User: What chemical problem does this site pose for a nanobody?

Expert: The target is a DNA-binding protein from Eubacteriales, possibly a single domain of it, and the site spans helices, loops and bits of strand. Oily side chains lie among charged and polar ones, so a binder must cover the former without stripping the latter of water and leaving them unpaired. Every structure and ranking here is a prediction, with no measured affinity behind it.

User: These are the sequences, each numbered sequentially rather than by an antibody scheme.

Target: MQRIRTIDKAYDELKAKDPETAISRHLVRQMVKQGVVPSLPSGNKRLVDVDVLEERIRKIVTGGTIE

Starting nanobody: QVQLQESGGGLVQAGGSLRLSCAASGSISNIFYTGWYRQAPGKEREFVAGIFIDGTTIYADSVKGRFTISRDNAKNTVYLQMNSLKPEDTAVYYCAVGLATGGYYTSGDAKPYYYWGQGTQVTVSS

Modelled complex:
């Protein structure tokens, strides 16, 4: 089952999984707003796949974004 | 298009310091992230430090407390201050920038664009 969440809920799950993360709620919002992470409109909110969000953060941190 | 120019590498004795610079030019308004990476001979490229558009910084555990990433927006330049250098820090250091697509998108096929510098050699002698 895909983990589709609003931006804020996605951040809550990311923070719960890694409480020591330096990634802030504001940064996650900017990642979505600036097109770093794909999202779907849902009313006045955006929905994201939490697994995709985590993957993008991981690629940045590990330097695995060679494309 | 974005062009990156690293500078500040060189030879230094263990315990010494170097300051690397990554100057960005071209179409730089959409830079979301700048990172430093390094690659020693025969090893995979590894993350060193990064700075996001909002000023958030992240560091590899191996460099925390010794290296500091900072940004001068007026010069479009990101710095890596490297203190207490060790022989194991010897590598080619690369900067890379990640560009945002500039707005919301709904496809998993779209990806941020990344540009890499050509690298600068850092050699730490024992």
């Amino acid at each position: 089952m895909q983990r589709i969440r609003t931006i804020d809920k996605a951040y809550d799950e990311l923070k719960a999984k890694d409480p020591e993360t330096a990634i802030s709620r504001h940064l996650v919002r900017q990642m979505v707003k600036q097109g770093v992470v794909p999202s779907l409109p849902s009313g006045n909110k955006r929905l994201v796949d939490v697994d995709v969000l985590e993957e993008r953060i991981r690629k940045i941190v590990t330097g695995g974004t060679i494309e | 298009q974005v062009q990156l120019q690293e500078s500040g590498g060189g030879l230094v004795q263990a315990g010494g310091s170097l300051r690397l610079s990554c100057a960005a030019s071209g179409s730089i308004s959409n830079i979301f992230y700048t990172g430093w990476y390094r690659q020693a001979p025969g090893k995979e490229r590894e993350f060193v430090a990064g700075i996001f558009i909002d000023g958030t910084t992240i560091y590899a555990d191996s460099v925390k407390g010794r290296f500091t990433i900072s940004r001068d927006n007026a010069k479009n330049t990101v710095y890596l201050q490297m203190n207490s250098l060790k022989p194991e820090d010897t590598a080619v250091y690369y900067c890379a920038v990640g560009l945002a697509t500039g707005g919301y998108y709904t496809s998993g096929d779209a990806k941020p664009y990344y540009y890499w510098g050509q690298g600068t050699q850092v050699t730490v002698s024992s």

What does A110L, in the binder's CDR3, do?

Expert: The candidate ranks about level with the start, which remains the working design. Alanine only grazes target R56, and so does leucine, so the added bulk seems to find nothing to cover.

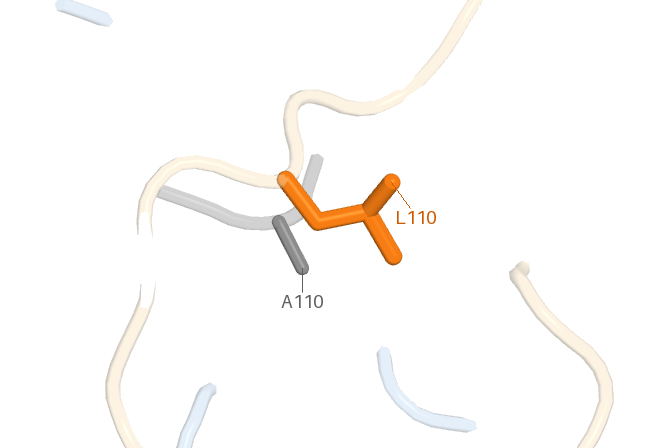
A110L, with no target residue near enough to draw; close-ups show old side chains in gray, new ones in orange and target residues in blue. Each close-up shows one of several predicted models, with close polar atoms joined by dashes; some don't hold up in repeat predictions, and the text doesn't count them.

User: What about F32K in CDR1 with A100M in CDR3?

Expert: That pair ranks lower. Binder F32 rests on target L27, Q30, M31 and V36, and A100 on Q34; the candidate has no reliable docked arrangement. A charge on that mostly oily patch is a plausible cost, but the methionine could also be responsible.

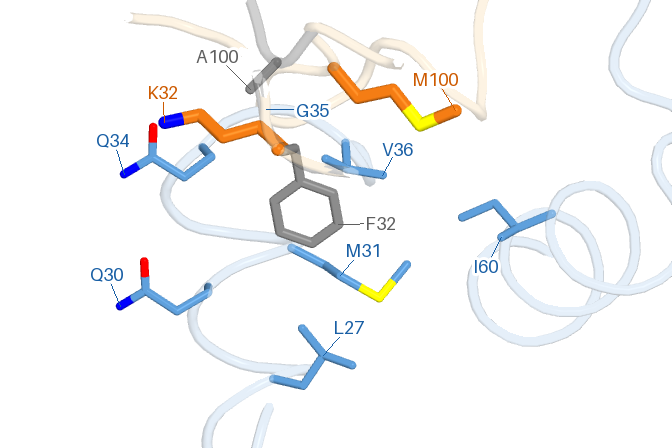
F32K and A100M overlaid on the earlier pose, near target L27, Q30, M31, Q34 and V36.

User: And F52Y in CDR2?

Expert: It ranks lower. The binder's phenylalanine lies against target I23, L27 and I60, while the tyrosine version cannot be placed with confidence. Those hydrocarbon side chains probably offer the added hydroxyl neither room nor a partner.

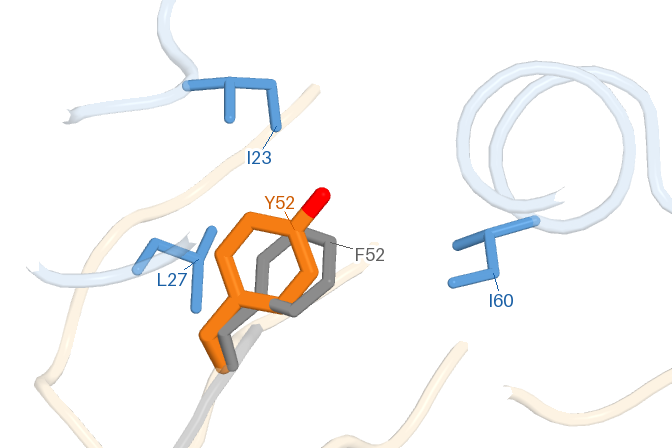
F52Y overlaid on the earlier pose, with target I23, L27 and I60.

User: How does T101I in CDR3 fare?

Expert: This one ranks higher and becomes the working design. Threonine bonds to the backbone of target G35, and its own backbone pairs with Q34. Isoleucine pairs backbone to backbone with both and also leans on G35. It keeps threonine's branched shape, which suits an extended chain, and may help by adding nonpolar contact.

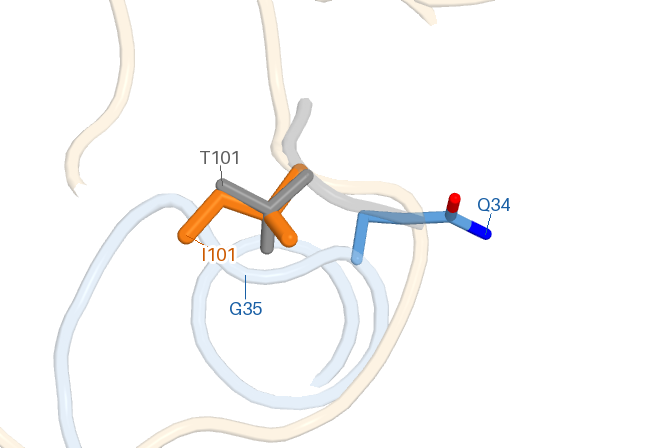
T101I beside target Q34 and G35.

User: What happens with T57N in CDR2 and G102R in CDR3?

Expert: The ranking falls far lower. Binder T57 only brushes target A22, whereas G102 pairs its backbone with Q34. No trustworthy pose emerges. The glycine is the likelier sensitive spot, though this pair cannot establish that.

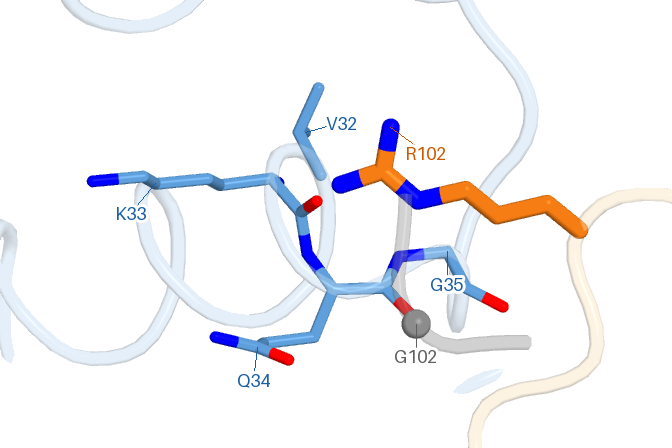
G102R overlaid on the earlier pose, near target V32, K33, Q34 and G35.

User: And G102Y alone?

Expert: It also ranks far lower. The backbone bond to target Q34 gives way to an uncertain placement. With both arginine and tyrosine faring badly, the loop probably needs glycine's small size or its freedom to bend here.

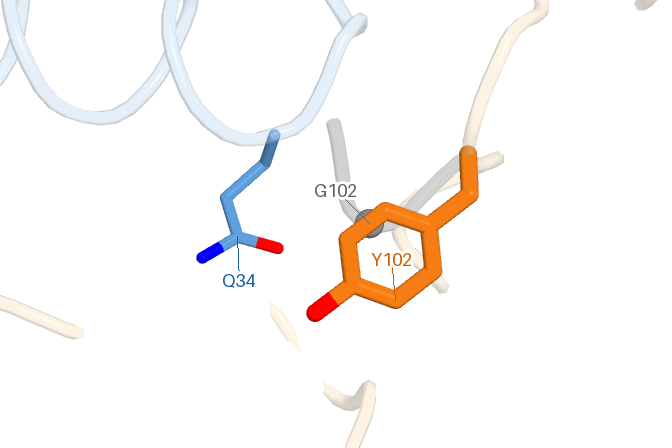
G102Y next to target Q34.

User: What of G103P with Y104P, further along the loop?

Expert: Together they rank far lower. Binder G103 makes backbone bonds with target Q34 and G35, and Y104 lies on V32, K33 and R46; the candidate finds no convincing fit. Proline lacks a backbone NH and restricts bending, so either change could disrupt the pairing, and the tyrosine ring is gone too.

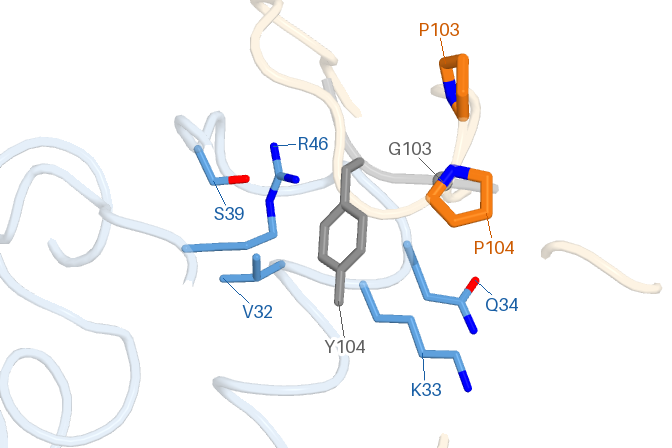
G103P and Y104P near target V32, K33, Q34, S39 and R46.

User: How about P112K in CDR3?

Expert: Lysine ranks lower. The proline skims target G35, V36 and R56, while lysine holds no lasting contact. Binder T106 also leaves target L40, and Y114 leaves I60. A positive charge may be unwelcome so near R56.

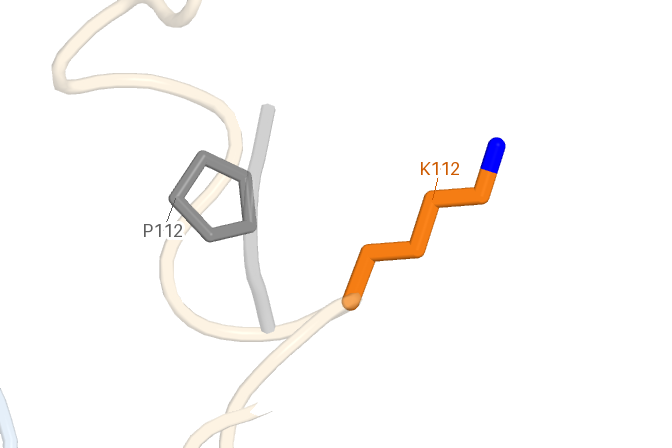
P112K with the old binder overlaid on the new pose, and no target residue near enough to draw.

User: What does Y104F do?

Expert: It ranks lower. Tyrosine covers target V32, K33 and R46, but phenylalanine settles on nothing, and binder T106 loses L40. The hydroxyl may suit these charged surroundings, although no specific hydrogen bond explains the difference.

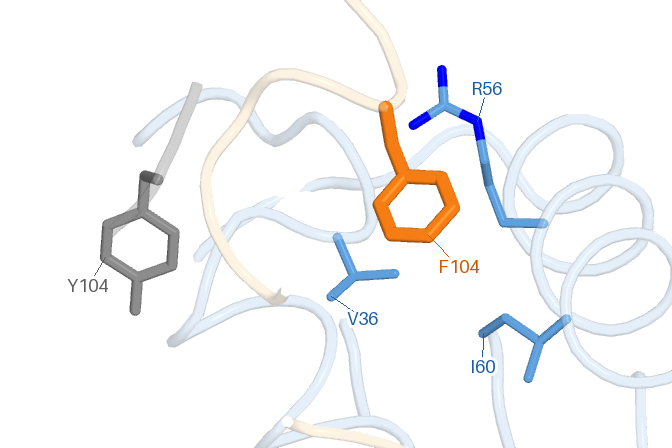
Y104F with the old binder overlaid on the new pose, showing target V36, R56 and I60.

User: And P112L?

Expert: Leucine ranks higher, giving a new working design that also carries T101I. Where proline hardly reaches the target, leucine nestles against I60 and I66 and pairs its backbone with I66. An oily side chain and a freed backbone NH could both help.

The interface rearranges too. Binder F32 gains target I60, I53 gains Q30, and D54 bonds to the L27 backbone. Meanwhile Y37 loses its bond to I60, and I101 loses its Q34 bond and G35 packing.

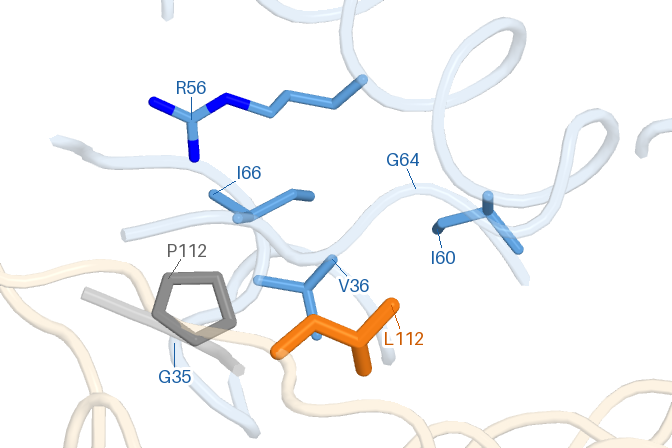
P112L among target G35, V36, R56, I60, G64 and I66.

User: What comes of K111D with Y114A, both in CDR3?

Expert: The candidate ranks far lower. Binder K111 pairs its backbone with target G35 and touches E67. Y114 covers I60, G63 and G64, with hydrogen bonds to I60 and T65. The changed binder has no dependable pose. Losing the ring or putting an acid near E67 could each explain this.

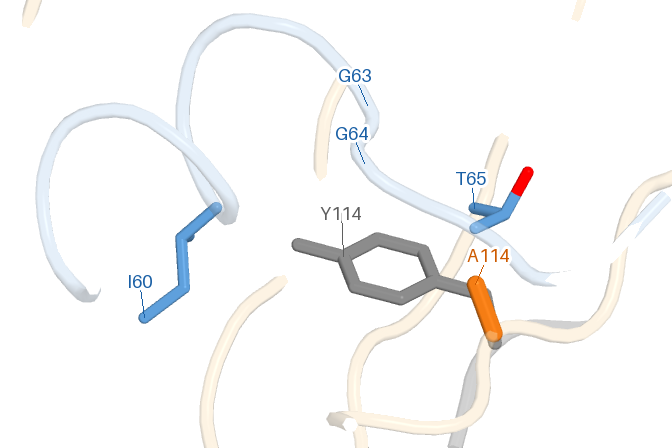
Y114A with target I60, G63, G64 and T65.

User: And I53F in CDR2 with Y105W in CDR3?

Expert: These rank higher, and both join the working design. Binder F53 keeps isoleucine's contact with target Q30 and adds L27. By this stage Y105 sits on V32, K33 and R46, its backbone bonded to the latter two; tryptophan keeps all that and reaches I7.

Elsewhere, binder Y33 gains target V61 and F52 gains M31, while F32 leaves L27 and I60 and D54 loses a bond to H26. The larger rings plausibly cover more oily surface, but neither can be credited separately.

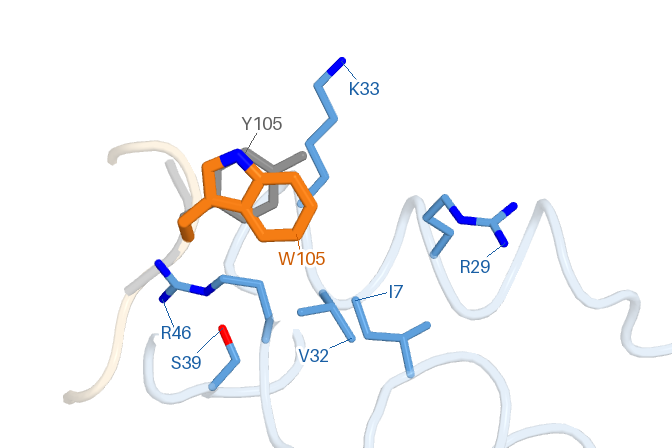
Y105W amid target I7, R29, V32, K33, S39 and R46.

User: What about K111E with L112P?

Expert: That combination ranks far lower. Binder K111 now makes only glancing contacts, and glutamate forms salt bridges with target R56 and K59. Proline, however, gives up leucine's packing on I60 and I66 and its backbone bond. Whatever the salt bridges contribute, they do not rescue the pair.

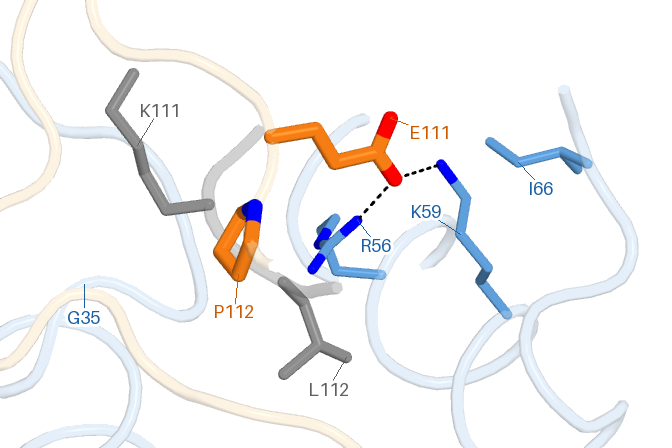
K111E and L112P with the old binder overlaid on the new pose, near target G35, R56, K59 and I66.

User: How do Y33R in CDR1 and D109Q in CDR3 fare?

Expert: Far lower is where they rank. Arginine touches target I60 and V61 just as tyrosine does, and position 109 stays peripheral, near G35. Binder F52 loses target I23, and I58 trades V61 for I23. A charge against oily residues may be costly, but the contacts do not settle which change matters.

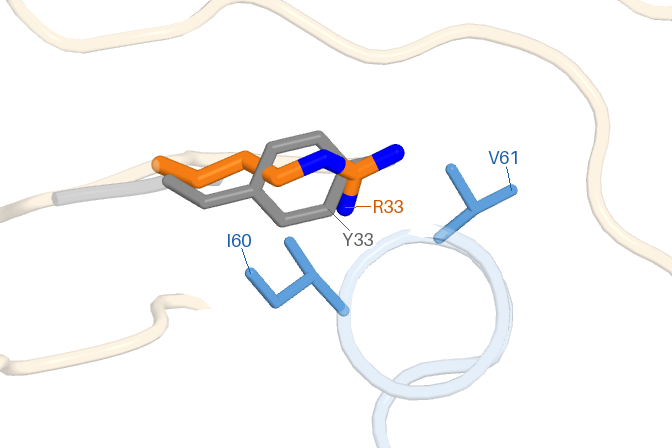
Y33R against target I60 and V61.

User: And L112P by itself?

Expert: It ranks far lower. Proline again loses target I60 and I66, only skimming G35, V36 and R56. The pose shifts, and framework Y37 exchanges its bonds to the V61 and G63 backbones for one to I60. This change suffices for a large drop without K111E, supporting leucine as an anchor.

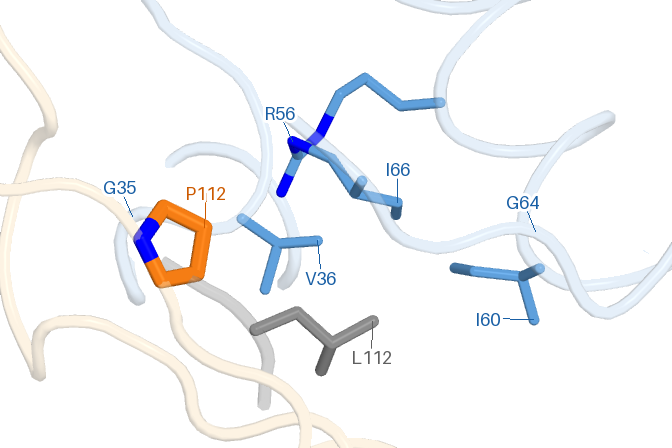
L112P among target G35, V36, R56, I60, G64 and I66.

User: What does G98Q in CDR3 do?

Expert: Glutamine ranks far lower. Glycine has no persistent target contact, and glutamine reaches I60. Binder F32 regains L27 and I60, but F52 loses M31, T56 loses L27 and T106 loses G35. A polar side chain at the loop's base may crowd the oily core, so a new contact need not be a gain.

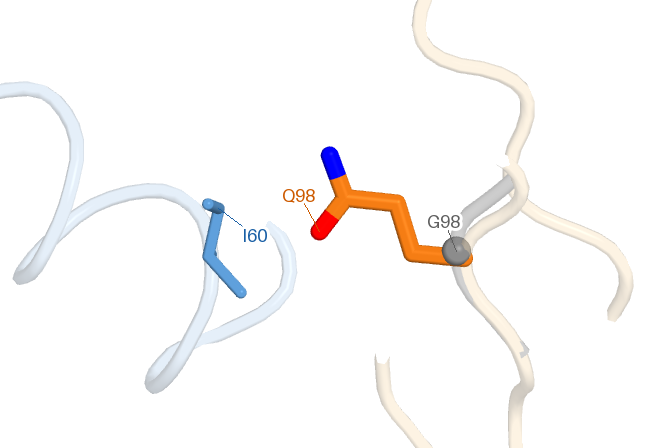
G98Q beside target I60.

User: And Y33N with Y114I?

Expert: This candidate ranks far lower. It removes the binder's Y33 ring from target I60 and V61 and its Y114 ring from I60, G63 and G64, and no credible pose remains. Isoleucine is oily but lacks a flat face and a hydroxyl. Either loss could be responsible.

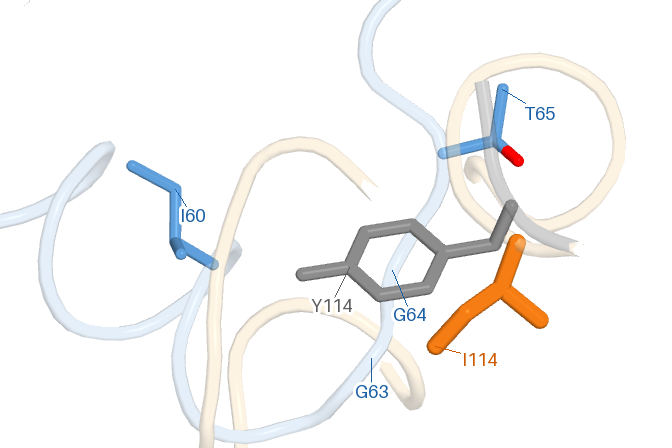
Y114I overlaid on the earlier pose, with target I60, G63, G64 and T65.

User: Which design comes out best, and what does this target want?

Expert: The best carries I53F, T101I, Y105W and P112L. It ranks far higher than the start, with moderate confidence in its predicted interface.

Final nanobody: QVQLQESGGGLVQAGGSLRLSCAASGSISNIFYTGWYRQAPGKEREFVAGIFFDGTTIYADSVKGRFTISRDNAKNTVYLQMNSLKPEDTAVYYCAVGLAIGGYWTSGDAKLYYYWGQGTQVTVSS

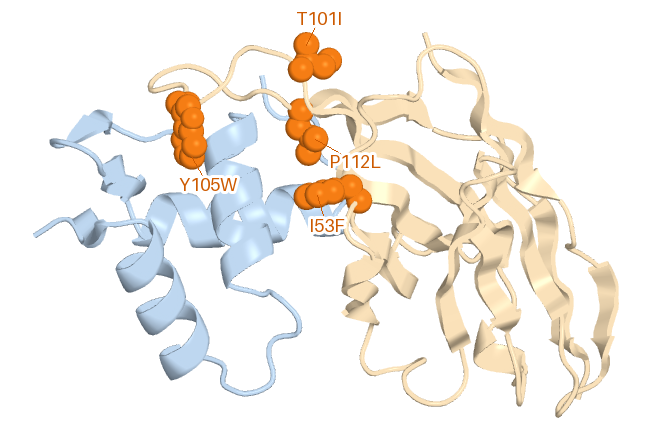
The final complex, with the target pale blue, the binder pale orange and the side chains that differ from the start as orange spheres.

The predictions favor nonpolar cover for target I23, L27, M31, I60 and I66. The best-supported choices are phenylalanine at binder 52 and leucine at 112, whose backbone also pairs with I66. Binder F32, Y33, F53 and Y114 surround this core with rings, though they are only tested in paired changes. Framework Y37 and F47 meet the helix end around target V61.

Around target V32, K33 and R46, the predictions favor large aromatics with a polar group: tyrosine at binder 104 and, alongside F53, tryptophan at 105. They also favor glycine at 98 and 102, and isoleucine at 101, although its early contacts do not persist.

They disfavor a hydroxyl at 52, lysine or proline at 112, and bulk in place of those glycines. More tentatively, they argue against charges on the oily core and prolines at 103 and 104.